Mutational analysis of a minibinder against a DUF3868 domain-containing protein

The starting design is a 63-residue minibinder that lays a short strand and two helices against a DUF3868 domain-containing protein from Cytophagaceae.

Target sequence: MNRILLTLLLVICHELHIKAQELNPWLDSTQINKSALPIYVANGVIINPSEINIDFILSVEVVRDNQTNRWLGKLAKNGCVYIKADQQFDIITPKMYRLKKNIPDQATAVFYMLNGHFVSDSLKLSKASIRKVDVLSGKNYKNIDPEFYCLSIWTLTSEERGLPKDKNTIRIRGFQE

Starting design: EPVVRLSDDDDSWSPETLKNIAALLLTLLKRAGKSKNSKKTKKILKKLLKKVEKAIKKREKKQ

In silico complex, binder last:
């Protein structure tokens, strides 16, 4: 097999894998994320930028590269802002958060989402970044096994899940304020 | 030495996302102006903001 054919086969396999990852039966109107925001990561932890102490920032990298962001999957669809800071965060994982929820022991499978995208149960989040956690039961979905559950985590408000509001988000201080 | 980098690998960044990043940097700069220890942080953020603003301008010219 020559190198051109091997390369084309690898590209085709990669595209099929990407398409399979895009199938998400849990995305109803309550689980849609239309944000144009990048994901923010500090010291390997997904954070909200308001948690950052400015005085302790050591570096900031704004990264779009899919190889660098591969560990984030679709969370990095708009890129990632990597921050190193001499600061500690209170960390929680989806697995740890599941222990706070009464998902039945007889559950056949438990899936984890952050901001409408599937994630590993070991993904590190700051506790202060979490806005909402939903327990979704397959019983409420036509095409999902009724013994499946999904722990759906949001670090965005309902407002942020659409396009960001332009008012006073970047530069201009409006009154009212 | 603080590291400041924008991964500008051709056309993958949307102008809208870059504008949101610029808004973040401006907000952080506004907060940083209240602390003497923030001078190094201001330099880092201003350098990155310049790079982000240049990237926005480049993409708007392509439109």
């Amino acid at each position: 097999m020559n190198r051109i054919l091997l390369t084309l086969l690898l590209v085709i396999c990669h595209e099929l894998h990407i398409k399979a990852q895009e199938l998400n039966p849990w995305l109803d109107s309550t689980q849609i994320n239309k944000s144009a925001l990048p994901i923010y990561v500090a010291n390997g932890v997904i954070i909200n930028p308001s948690e950052i102490n400015i005085d302790f920032i050591l570096s900031v990298e704004v990264v779009r590269d899919n190889q660098t962001n591969r560990w984030l999957g679709k969370l990095a669809k708009n890129g990632c802002v990597y921050i190193k800071a001499d600061q500690q965060f209170d960390i929680i994982t989806p697995k740890m958060y599941r222990l706070k929820k009464n998902i039945p022991d007889q559950a056949t499978a438990v899936f984890y989402m952050l901001n409408g995208h599937f994630v590993s149960d070991s993904l590190k989040l700051s506790k202060a970044s979490i806005r909402k956690v939903d327990v979704l039961s397959g019983k409420n979905y036509k095409n999902i096994d009724p013994e499946f559950y999904c722990l759906s985590i949001w670090t965005l408000t309902s407002e942020e899940r659409g396009l960001p509001k332009d008012k006073n988000t970047i530069r201009i201080r409006g009154f009212q304020e | 030495e603080p590291v400041v980098r924008l991964s500008d690998d051709d056309d993958s960044w949307s102008p809208e996302t870059l504008k949101n990043i610029a808004a973040l940097l401006l907000t952080l700069l506004k907060r940083a102006g209240k602390s003497k220890n923030s001078k190094k942080t201001k330099k880092i953020l201003k350098k990155l903001l310049k790079k982000v603003e240049k990237a926005i301008k480049k993409r708007e010219k392509k439109q």

The binder's strand pairs, backbone to backbone, with target V60 and V62, and the following loop rests W13 beside them. Its first helix runs from target A36 past Y40 toward I54, while the second covers target I54, I57, V60 and V62. Every structure and effect on binding here is computed, a plausible estimate rather than a measurement. Each mutant is made from and compared with the template, the best binder design so far.

1. N20V/A32D/L48F alters residues that touch target L37, I54 and the V60/V62 pair, respectively. Predicted affinity is far lower, and the template is kept. The mutant cannot be placed reliably; charge beside target I54 or crowding at the valines may contribute, but the mutations are not separated.

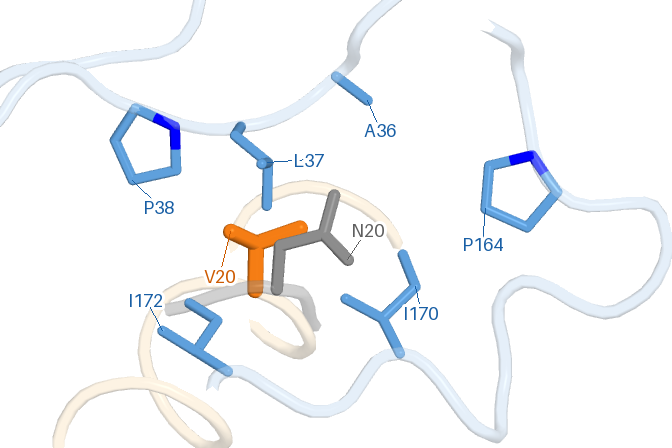
N20V near target A36, L37 and P38, with the old side chain gray, the new one orange and target residues blue. Throughout, dashed lines are the polar contacts of just the one model drawn; the text follows the consensus of the predictions, so the two can differ.

2. In A23V/L24M/L26A/R31A, all on the first helix, L24 lies against target Y40 and P49, R31 grazes target P49, S50 and I54, and the others lack stable contacts. The mutant is a much poorer predicted binder. Its position is uncertain, perhaps because interface packing or the helix itself is disturbed.

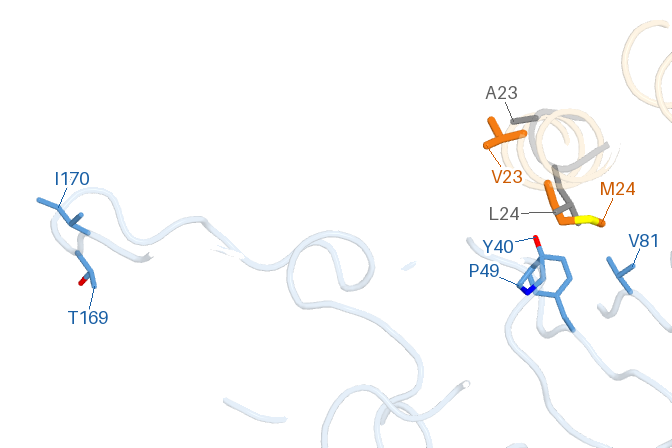
L24M and A23V, with target Y40, P49 and V81.

3. V3L enlarges a strand residue whose backbone pairs with target V60. Predicted binding is essentially unchanged, so valine stays. The hydrogen bond persists, as expected of a contact that does not use the side chain.

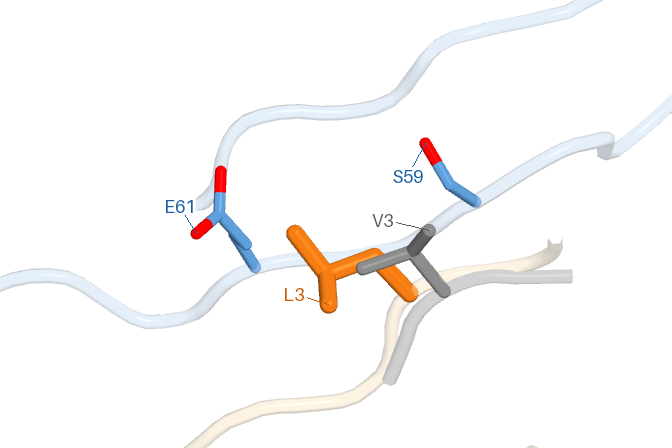
V3L beside target S59 and E61.

4. K30L replaces a first-helix lysine that has no lasting contact with the target. A large predicted loss follows. No dependable arrangement emerges, and the contacts do not explain why.

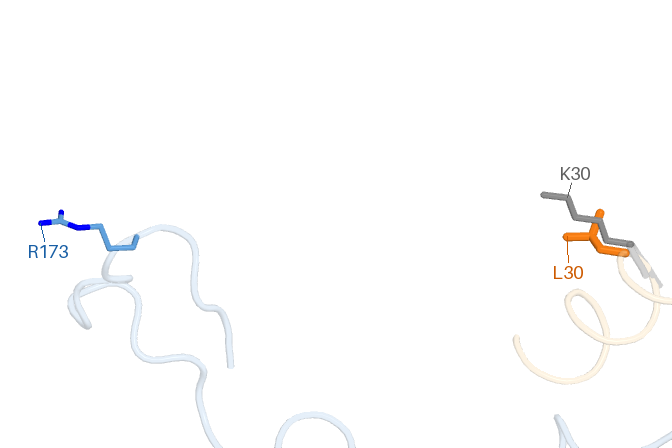
K30L, shown with target R173.

5. V3T/R31K/T41N changes the strand partner of target V60, the lightly touching R31, and T41, which bonds to the backbone of target I54 and lies against target I54 and I57. The modelled interaction gets weaker. With the docking uncertain, no single mutation can be blamed.

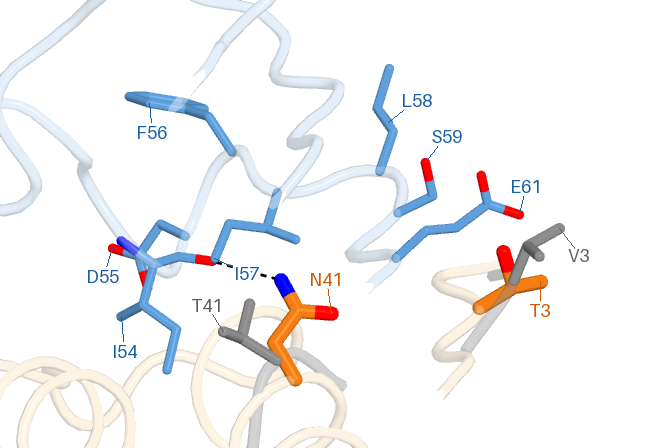
T41N and V3T, with target I54, I57, L58 and S59.

6. L48N puts an amide where the second helix meets target V60 and V62. It is predicted to impair binding severely. The binder finds no clear placement, probably because a small polar group covers these valines poorly.

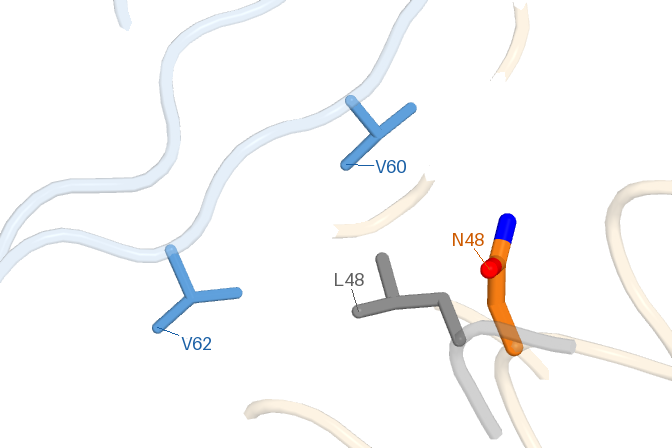
L48N facing target V60 and V62.

7. I21Q replaces a first-helix residue seated on target P38 and V62. Predicted affinity falls sharply. The complex is poorly defined, and the cost of burying an amide among nonpolar groups is a likely reason.

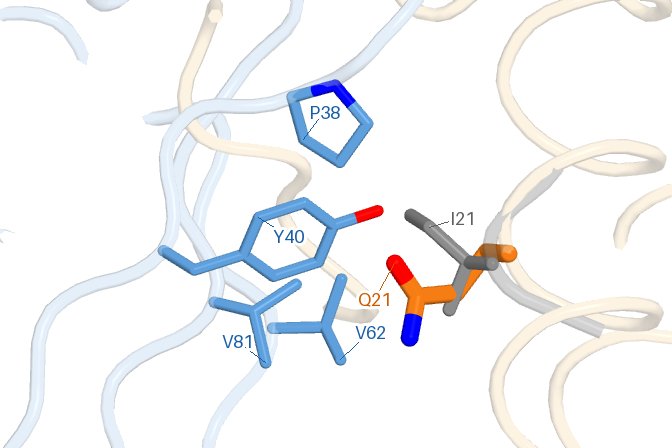
I21Q laid onto the template's pose, with target P38, Y40, V62 and V81.

8. L6F puts a ring on the strand residue that lies against target V62. The mutant is a far better predicted binder and becomes the template. F6 keeps that contact and R5 now rests against target E61, although S7 loses its hold on target V62 and V63. The larger side chain plausibly fills the space beside the paired strands more completely.

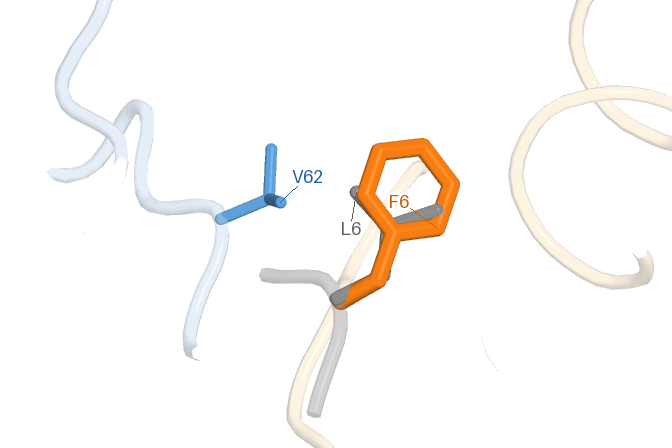
L6F against target V62.

9. R5K/W13Y/N37Q/L48K affects R5, which pairs with the target strand and forms a salt bridge to its E61; W13, on target V62 to R64 and G79; N37, on target D55; and L48, on target V60 and V62. Predicted affinity is lower, and the template stands. K48 takes over the salt bridge, while Y13 and Q37 bond to the target backbone, but the binder shifts and its positions 3 and 5 lose their strand pairing. The new contacts apparently fail to compensate.

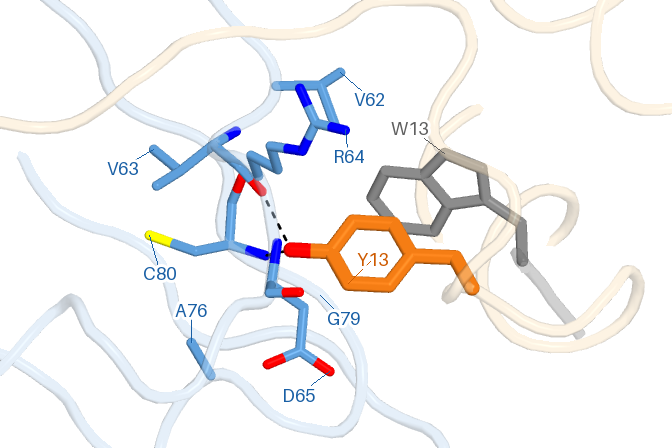
W13Y among target V62, V63, R64, D65 and G79.

10. L28E introduces a carboxylate where the first helix touches target I54. The modelled interaction becomes much weaker. No trustworthy pose remains, consistent with a nonpolar patch that tolerates charge badly.

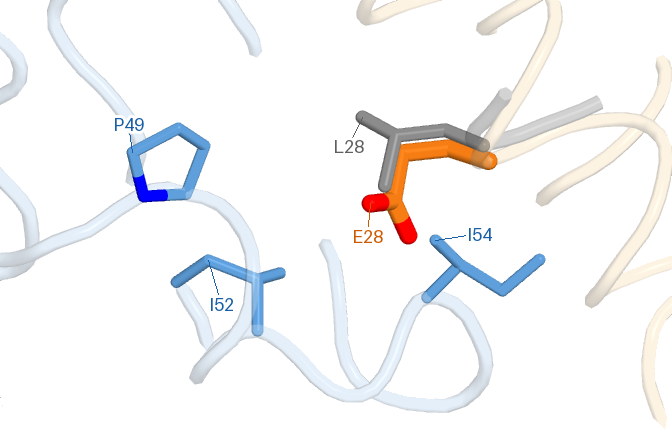
L28E near target P49, I52 and I54.

11. S7D alters the residue just after the binder's strand, which now only brushes target V62. It is predicted to improve binding and is carried forward. D7 restores the backbone bond to target V62, and R31 gains one to the backbone of target P49. Aspartate may favor a loop shape that prolongs the pairing.

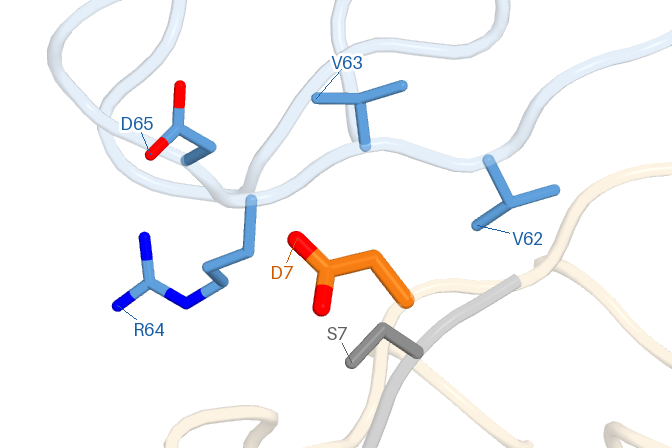
S7D alongside target V62, V63, R64 and D65.

12. N20H changes a first-helix residue resting on target L37. The result is a predicted loss, so asparagine remains. H20 also reaches target A36, but R31 loses its bond to target P49 and I44 its contact with target V60. The ring may nudge the helices out of their preferred seating.

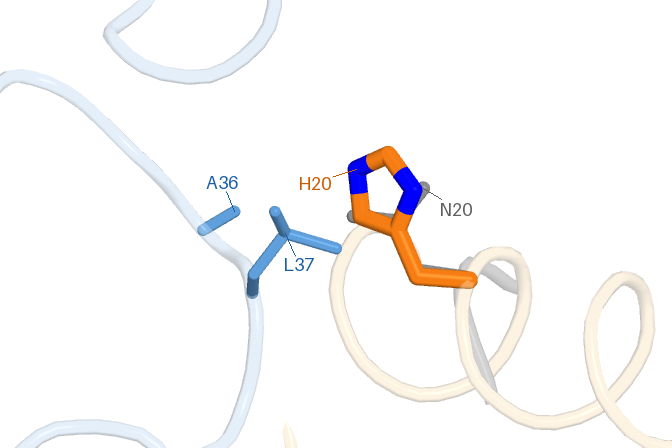
N20H beside target A36 and L37.

13. E1D/F6Y/A32Y changes the salt-bridge partner of target K84, the ring on target V62, and an alanine skimming target I54. This is a far poorer predicted binder. Its placement is unresolved; a buried hydroxyl or excess bulk in the loop could be responsible.

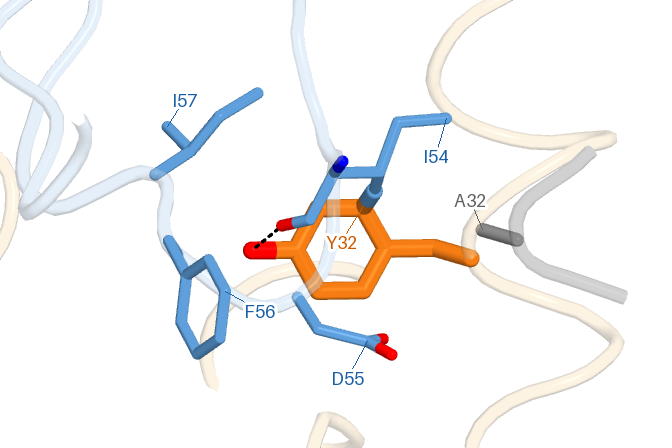
A32Y with target I54, D55, F56 and I57.

14. P2R/R5E/L48Y replaces a proline grazing target S59 and E61, the arginine paired with target E61, and the leucine on target V60 and V62. Predicted affinity is much lower. Without a reliable structure, repulsion between binder E5 and target E61, or crowding by Y48, remains conjecture.

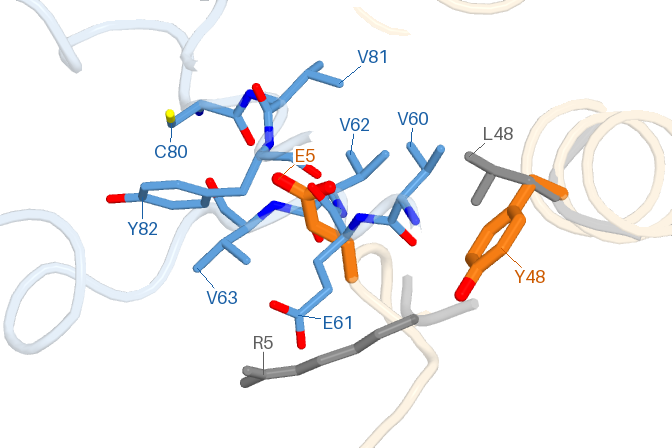
R5E and L48Y laid onto the template's pose, with target V60, E61 and V62.

15. P2L/L24W/L29I changes the same proline, the leucine on target Y40 and P49, and a leucine with no persistent target contact. The modelled interaction gets stronger, and all three enter the template. W24 spreads across target Y40, P49, I52, V60, V81 and I83 and bonds to the backbone of that proline. L2 lies along target I57 to S59, V3 adds pairing with target L58, and I29 scarcely reaches target I54. A better-filled hydrophobic pocket and longer pairing may both contribute.

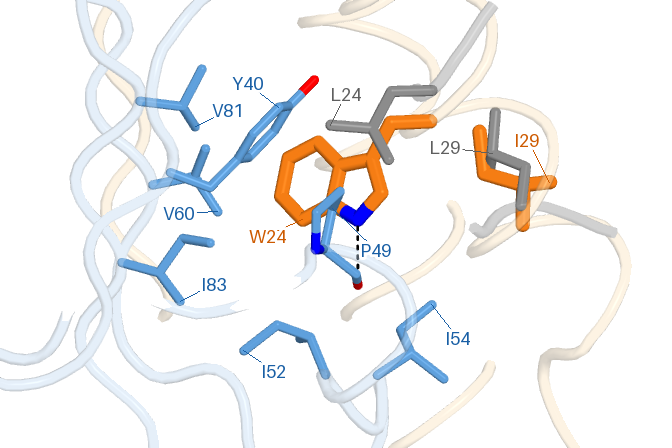
L24W and L29I, with target Y40, P49, I52, I54, V60, V81 and I83.

16. V3T/S12G/S14K/T41N involves V3, paired with target L58 and V60; S12, bonded to target R64; S14, without a steady partner; and T41, on target I54. Predicted affinity is higher, making this the template. T3 keeps the pairing, N41 bonds to the backbone of target I54, and S35 to target D55. G12 and K14 touch the target only lightly, and R5 loses its salt bridge. The new bonds may help, but V3T and T41N also appear in mutant 5, a predicted loss, so context or the accompanying mutations seem to matter.

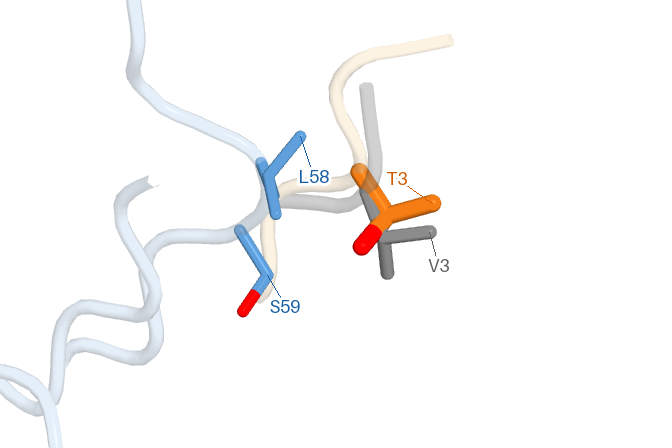
V3T next to target L58 and S59.

17. V4L/D10N/A32S/S38Q changes a marginal contact with target V60, a salt bridge to target R64, packing against target I54, and hydrogen bonds to target D55, respectively. Predicted affinity stays about level, and the template is retained. N10 bonds to target D65 instead, while the other three keep their neighbors, suggesting some latitude at these sites.

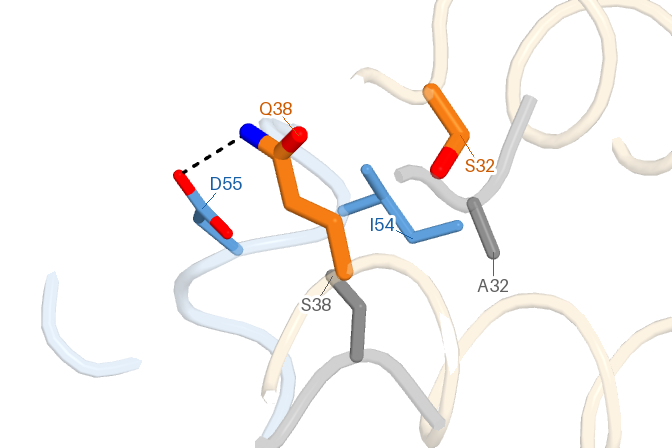
S38Q and A32S beside target I54 and D55.

The best design is mutant 16, a far better predicted binder than the start, with a confidently modelled interface. It carries P2L/V3T/L6F/S7D/S12G/S14K/L24W/L29I/T41N.

Final design: ELTVRFDDDDDGWKPETLKNIAAWLLTLIKRAGKSKNSKKNKKILKKLLKKVEKAIKKREKKQ

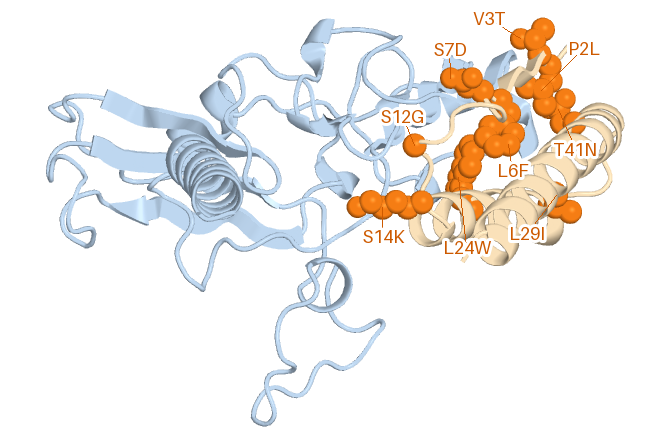
The final complex, with the target pale blue, the binder pale orange and side chains that differ from the start as orange spheres.

The predictions favor a binder that pairs its backbone with target L58, V60 and V62 through positions 3, 5 and 7, with aspartate preferred to serine at 7. They also favor hydrophobic cover around target V62: phenylalanine at binder position 6, the clearest single gain, together with I21, L48 and the retained W13. Binder L28 suits the nonpolar patch at target I52 and I54. W24 in the pocket beside target Y40, L2 along the strand edge and N41 at the backbone of target I54 are favored too, though only as parts of combined changes.

The predictions disfavor polar or charged replacements at binder positions 21, 28 and 48, histidine at 20 and, for unclear reasons, leucine at 30. On less direct evidence, they also argue against aromatic residues at 48, an acid facing target E61, and changes that pull the paired strands apart.